Biochemist: The target is a DUF3291 domain-containing protein.

Target sequence: MKFYISITGLDLIAFYHAPKFWMHAIPSMTQARSSEGNISADGNTIQGTHHTLSVWKDRNSMLNYLRKGSHGKAMKIFDDIATGKVYGYESDTIPTWKEARELYDKHGRVIGKAARDAKRKQQEQKAEQNLDNKTSIEQSS

Starting minibinder: MTDEEKQEFADGLGDALILWTKLGATPEGVQRVLDQQLQYVKEDTAADPELGRELRRLIREAYARKLREYRAQ

Predicted starting complex, target first:
């Protein structure tokens, strides 16, 4: 039987945002657990990162939860108080928390405001490199 | 932090833990998360241990008070 595994992590910008984080994270977790196709949804704080590990019958079940829940509202709230990464994959086994943390560290993709800022900076650096390359080519002639 | 900010932080975290209790979490599960958050506060305030101790005290007191109030209903 194949599962779809979703691993997330949020690092709060400052610890005093924890009450706001939990007031929105708890209802979201409860909604995940009651969603069609959910097998499990759990949280764990490891080395200051607030992780979730959710297990679904298939990817569509997980996507339906994201579309129908308060996910967009929660993401806007978390954008102001945290940075985050996500990783999703198919597997015939459910990971332990140790395995989930390792997968998160290795494969986690930055999301939210931090992802938007990184894309902008990368585009700026790429434009700079293209200008430098043009200058070098002209000089070598 | 002001005294008001410290108390608001502790009360807010206590409220979240009681919300989790209302949504069906076991006392043992809620205690585990409380312990994790106390450790997180301790680590994040390592540069000011007196503040860290005060915040953890306030969190414990807020949660204990709110739990007693919840159970009395």
């Amino acid at each position: 039987m194949k599962f779809y595994i979703s691993i997330t992590g949020l690092d709060l910008i400052a610890f005093y945002h924890a009450p706001k984080f939990w007031m929105h994270a708890i209802p979201s977790m409860t909604q995940a657990r009651s969603s069609e196709g959910n097998i499990s949804a759990d949280g764990n704080t490891i080395q200051g990162t607030h992780h979730t590990l959710s297990v679904w019958k298939d990817r569509n079940s997980m996507l339906n939860y994201l579309r129908k829940g308060s996910h967009g509202k929660a993401m806007k709230i978390f954008d102001d108080i945290a940075t985050g990464k996500v990783y999703g994959y198919e597997s015939d086994t459910i990971p332990t928390w140790k395995e989930a943390r390792e997968l998160y560290d290795k494969h986690g993709r930055v999301i939210g405001k931090a992802a938007r800022d990184a894309k902008r900076k990368q585009q700026e650096q790429k434009a700079e490199q293209n200008l430098d390359n043009k200058t070098s080519i002209e000089q070598s002639s | 932090m002001t005294d008001e900010e410290k108390q608001e932080f502790a009360d807010g975290l206590g409220d979240a833990l009681i919300l989790w209790t209302k949504l069906g979490a076991t006392p043992e599960g809620v205690q585990r998360v409380l312990d994790q958050q106390l450790q997180y506060v301790k680590e994040d305030t390592a540069a000011d241990p007196e503040l860290g101790r005060e915040l953890r005290r306030l969190i414990r007191e807020a949660y204990a008070r709110k739990l007693r109030e919840y159970r009395a209903q």

All structures and binding outcomes here are computed predictions, not measurements.

What does G29E do?

Structural biologist: It is predicted to bind much more tightly. Gly29, in binder helix 2, has no steady partner, whereas glutamate forms a salt bridge with target Arg33, which probably outweighs repulsion from nearby target Asp42. Binder Leu13 and Leu23 also gain contacts. This becomes the parent, the design that further replacements build on.

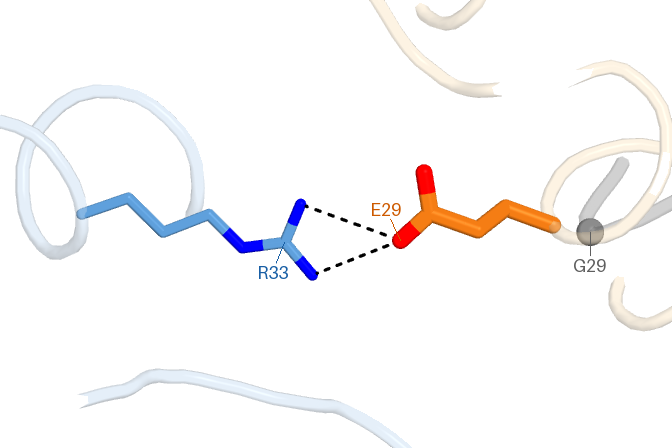
G29E beside target Arg33, with the old side chain gray, the new one orange and the target blue. Each close-up shows one of several predicted models, with close polar atoms joined by dashes; the text goes by what most predictions agree on, which may be fewer bonds.

Biochemist: What about G12W/L23Q/R32Q?

Structural biologist: Predicted binding is far weaker. In the parent, Gly12 grazes target Pro19, Leu23 meets target Thr30, and Arg32 hydrogen-bonds to target Gly43's backbone. The variant cannot be placed reliably, so crowding by tryptophan is only a guess.

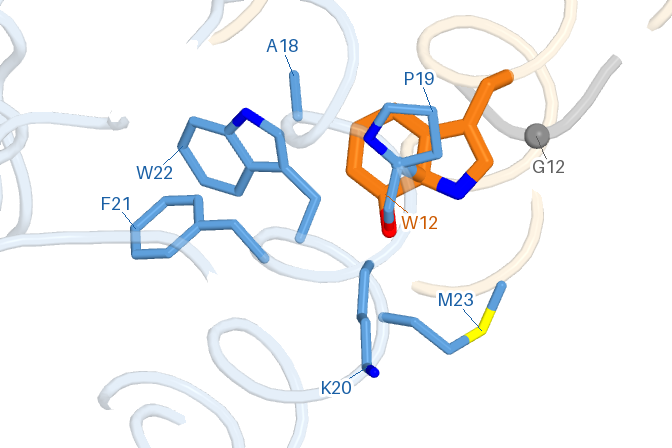
G12W near target Pro19, Trp22 and Met23.

Biochemist: And F9W/L23F, both in helix 1?

Structural biologist: This design is predicted to bind much more weakly. Trp9 keeps phenylalanine's partners, target Phe15, Tyr16 and Pro19, while Phe23 adds target Ile26 and Pro27. However, contacts elsewhere disappear, including binder Glu29's salt bridge, suggesting that the larger rings shift the fit.

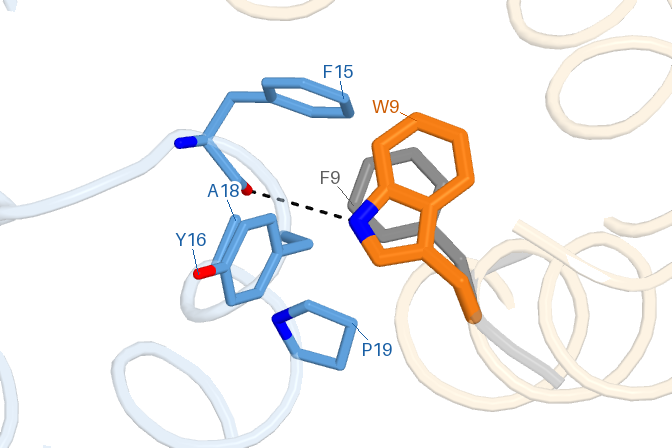
F9W beside target Phe15, Tyr16 and Pro19.

Biochemist: How does F9L/L13F/Q37F fare?

Structural biologist: Much weaker binding is expected, with no dependable model of the complex. The parent's Phe9 and Leu13 pack around target Pro19, and its Gln37 hydrogen-bonds to target Trp22, a bond phenylalanine cannot make.

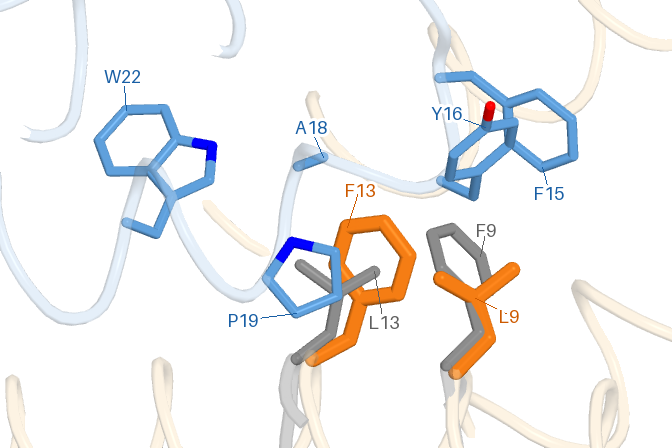
F9L/L13F near target Phe15, Pro19 and Trp22.

Biochemist: What happens with G12W/A16L/R32Q?

Structural biologist: It is predicted to bind far more weakly. Binder Ala16 nestles against target Trp22 and Met23, where leucine may lack room, and Arg32's hydrogen bond is also at risk. The new contacts are too uncertain to say.

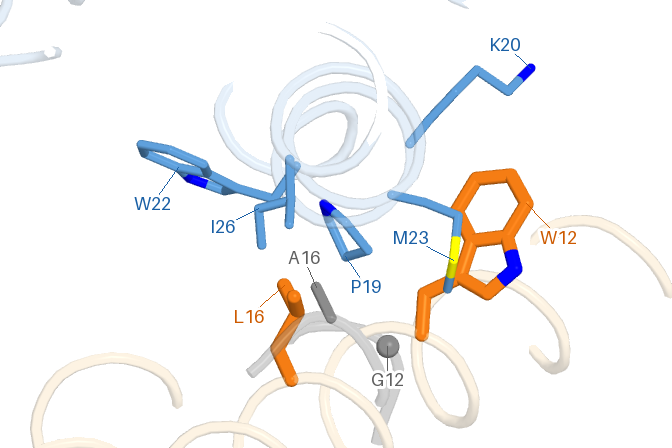
A16L/G12W near target Pro19, Trp22 and Met23.

Biochemist: And L19F/R32L?

Structural biologist: Modelled binding is much weaker, and the binder's placement is unclear. Its Leu19 normally lies against target Met23, Ile26 and Pro27, where a ring might fit poorly. Leu32 also cannot reproduce arginine's bond to target Gly43.

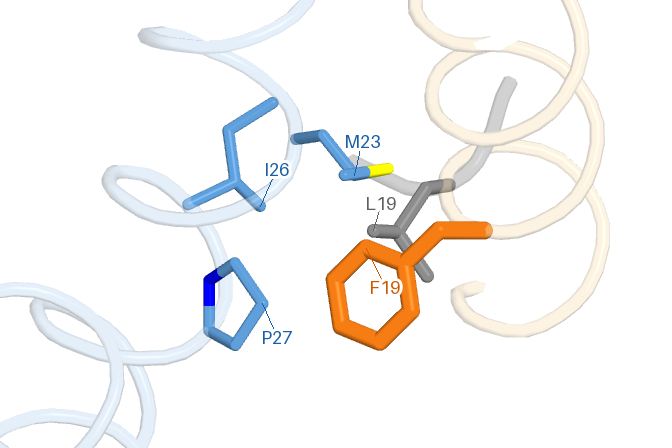
L19F beside target Met23, Ile26 and Pro27.

Biochemist: What does L13V/D15F/Q37V give?

Structural biologist: Far weaker predicted binding, without a trustworthy arrangement. The valines shorten binder side chains that reach target Ala18, Pro19 and Trp22, while the parent's Asp15 only skims target Met23. The individual effects cannot be separated.

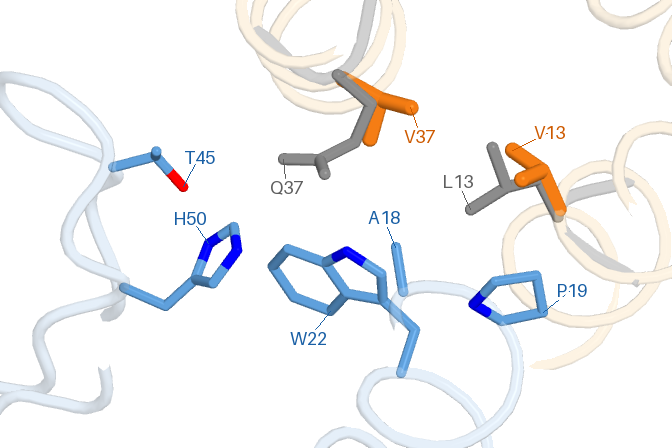
Q37V/L13V laid onto the parent's pose, near target Ala18, Pro19 and Trp22.

Biochemist: How about Q36Y?

Structural biologist: That replacement alone makes predicted binding much weaker. Binder Gln36 hydrogen-bonds to target Asn44 and the backbone of target Thr45. Tyrosine still touches Thr45 but loses those bonds, and binder Tyr40 loses target His50. This strand seems to need polar pairing more than bulk.

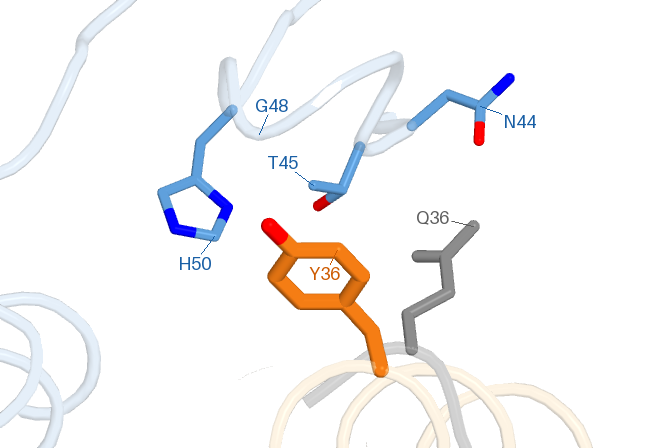
Q36Y beside target Asn44 and Thr45.

Biochemist: And F9K/W20V/Q36A?

Structural biologist: The design is expected to bind far more weakly, and its position is unresolved. Lysine brings charge to where binder Phe9 meets the target's rings, valine shrinks the side chain touching target Ile26, and alanine removes Gln36's amide. Any could contribute.

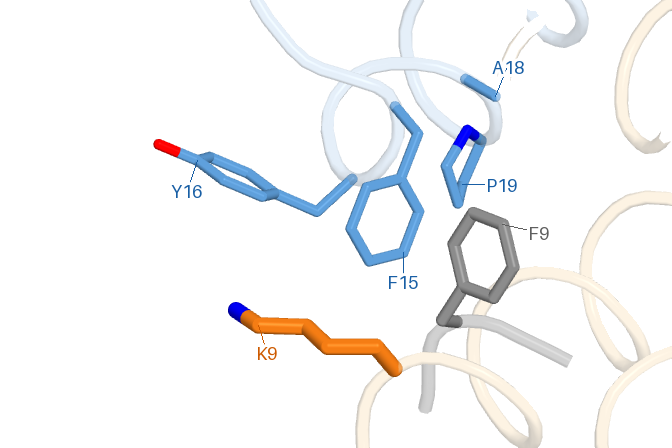
F9K near target Phe15, Tyr16 and Pro19.

Biochemist: What about F9Y/L13H/L55F?

Structural biologist: It is predicted to bind more weakly. Tyr9 keeps the old contacts, but His13 loses target Ala18, and Phe55, in helix 3, loses target Phe15. Binder Gln36 also gives up its hydrogen bonds, and gains elsewhere apparently do not compensate.

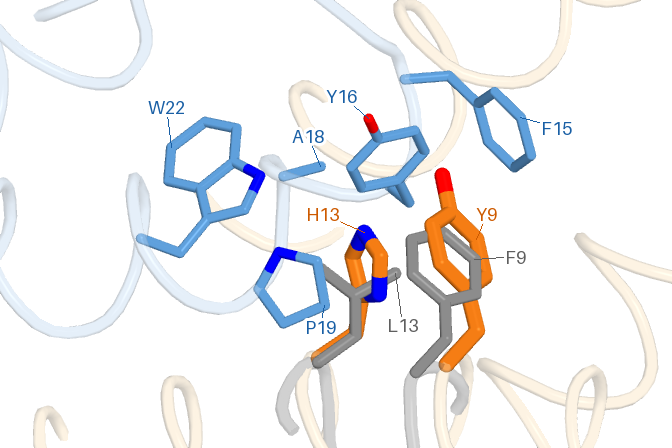
F9Y/L13H near target Phe15, Ala18 and Pro19.

Biochemist: How does L13S/L19Q compare?

Structural biologist: Computed binding is much weaker. Ser13 trades target Ala18 and Pro19 for Trp22, Gln19 retains only target Met23, and binder Glu29's salt bridge disappears. Polar side chains probably cover this greasy target surface less well than leucines.

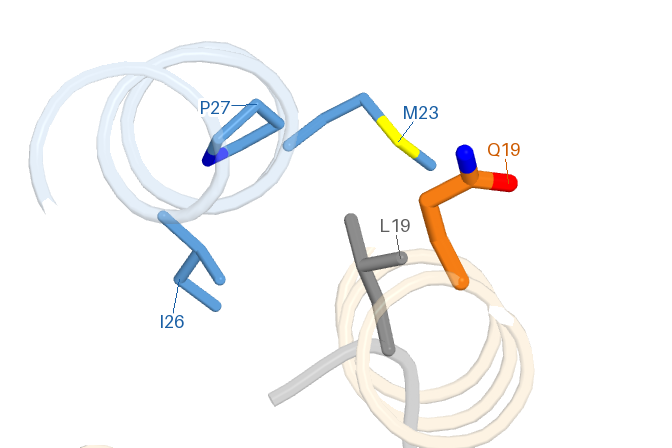
L19Q beside target Met23, Ile26 and Pro27.

Biochemist: And L13A/L23F?

Structural biologist: This pair is predicted to bind far more weakly. Ala13 likewise switches to target Trp22, and Phe23 meets target Pro27 instead of Thr30. Binder Glu29 and Arg32 lose their polar links, suggesting that changes in helix 1 unsettle helix 2.

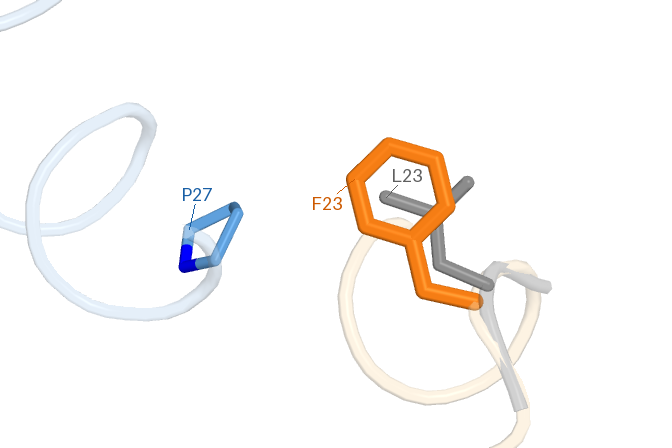
L23F beside target Pro27, with the parent laid onto the new pose.

Biochemist: What happens with G12I/Y40S?

Structural biologist: It is predicted to bind more tightly and becomes the parent. Ile12 rests on target Pro19 and Met23, nonpolar surface that glycine hardly reaches, and binder Arg32 gains a salt bridge to target Asp42. Ser40 surrenders tyrosine's packing against target Leu12, Phe15, Gly48 and His50. The gains may outweigh that loss, but neither replacement appears alone.

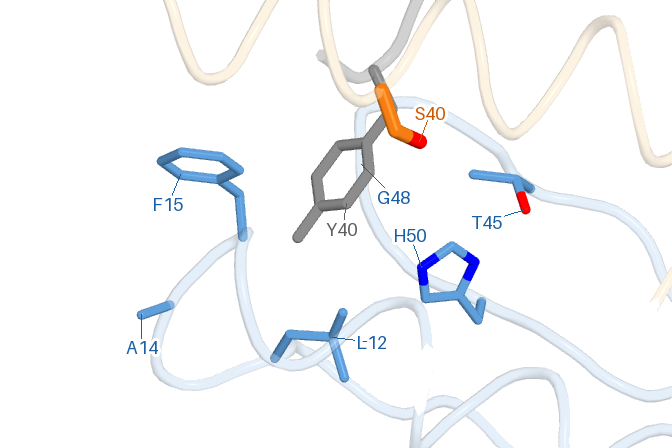
Y40S near target Leu12, Phe15, Gly48 and His50.

Biochemist: What about F9K/Q36Y/Q37F?

Structural biologist: Predicted binding is far weaker, with no credible placement. Charge replaces the binder ring beside target Phe15, while aromatics replace the glutamines facing target Asn44, Thr45 and Trp22, plausibly mismatching both regions.

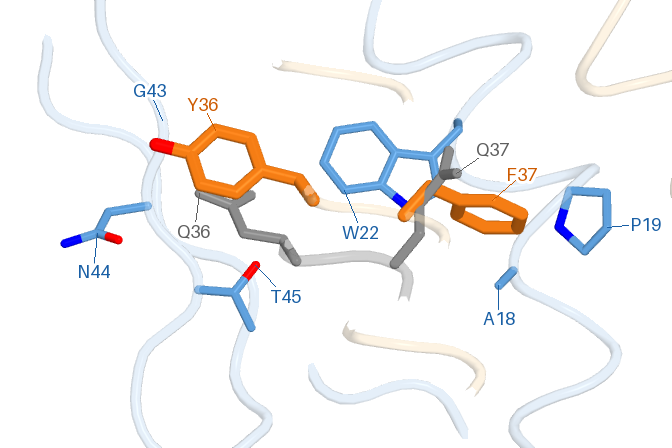
Q36Y/Q37F near target Trp22, Asn44 and Thr45.

Biochemist: And V33L/S40Y/D44Q?

Structural biologist: Tighter binding is predicted, making this the parent. The restored Tyr40 lies against target Phe15, Thr45, Gly48 and His50, a patch serine scarcely reaches. Leu33 keeps valine's contact with target Trp22, and Gln44 keeps aspartate's with target Phe15. Binder Gln36 and Gln37 gain hydrogen bonds, so helix 2 may sit better, though the credit belongs to the set.

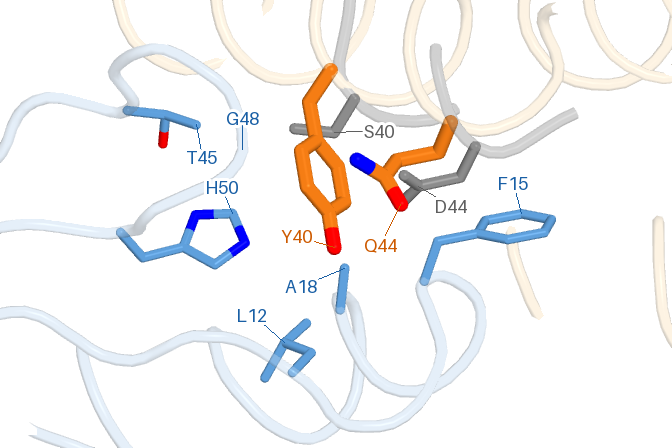
S40Y/D44Q near target Phe15, Thr45, Gly48 and His50.

Biochemist: How does L13F/E29M/L33I fare?

Structural biologist: It is expected to bind more weakly. Phe13 adds target Ala18 and Ile33 still meets target Trp22, but neutral Met29 merely brushes target Arg33. The missing salt bridge is a plausible cause, although some packing elsewhere also goes.

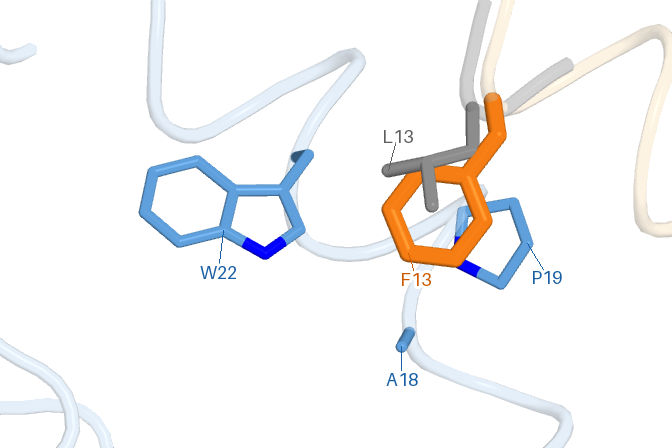
L13F beside target Ala18, Pro19 and Trp22.

Biochemist: And Q36E/Y40M/Q44T?

Structural biologist: The prediction is much weaker binding. Glu36 loses glutamine's hydrogen bonds, perhaps because a carboxylate cannot donate any. Met40 keeps only target Phe15 of tyrosine's partners, while Thr44 preserves its own contact with that ring.

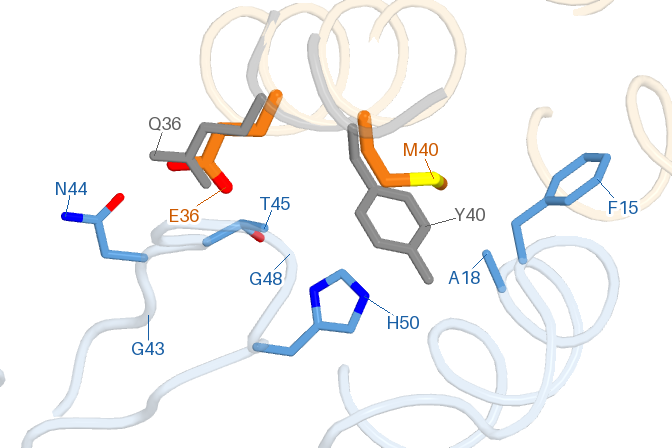
Y40M/Q36E near target Phe15, Asn44, Thr45 and His50.

Biochemist: Which design ranks highest, and what does this target want?

Structural biologist: The best carries G12I/G29E/V33L/D44Q and is predicted to bind far more tightly than the start, with a confidently modelled interface.

Its sequence: MTDEEKQEFADILGDALILWTKLGATPEEVQRLLDQQLQYVKEQTAADPELGRELRRLIREAYARKLREYRAQ

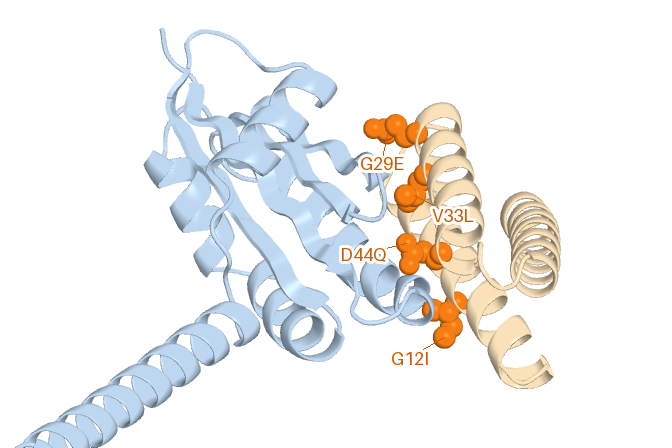
The whole complex, with the target pale blue, the binder pale orange and side chains that differ from the start as orange spheres.

Structural biologist: The predictions favor a nonpolar face on binder helix 1, where Phe9, Ile12, Leu13, a small Ala16, Leu19, Trp20 and Leu23 cover the target's helical surface from Phe15 to Thr30. On helix 2, they favor acidic Glu29 opposite target Arg33, aliphatic Leu33 against target Trp22, and the amides of Gln36 and Gln37 bonding to target Asn44, Thr45 and Trp22. Binder Tyr40, Gln44 and Leu55 gather around target Phe15, although one improved design does without the tyrosine.

The predictions argue most directly against tyrosine at binder position 36. Designs with tryptophan at 12, phenylalanine at 23, lysine at 9, polar residues at 13 or 19, or nonpolar ones at 37 also fare poorly, but those replacements always come with others, so each one's share is uncertain.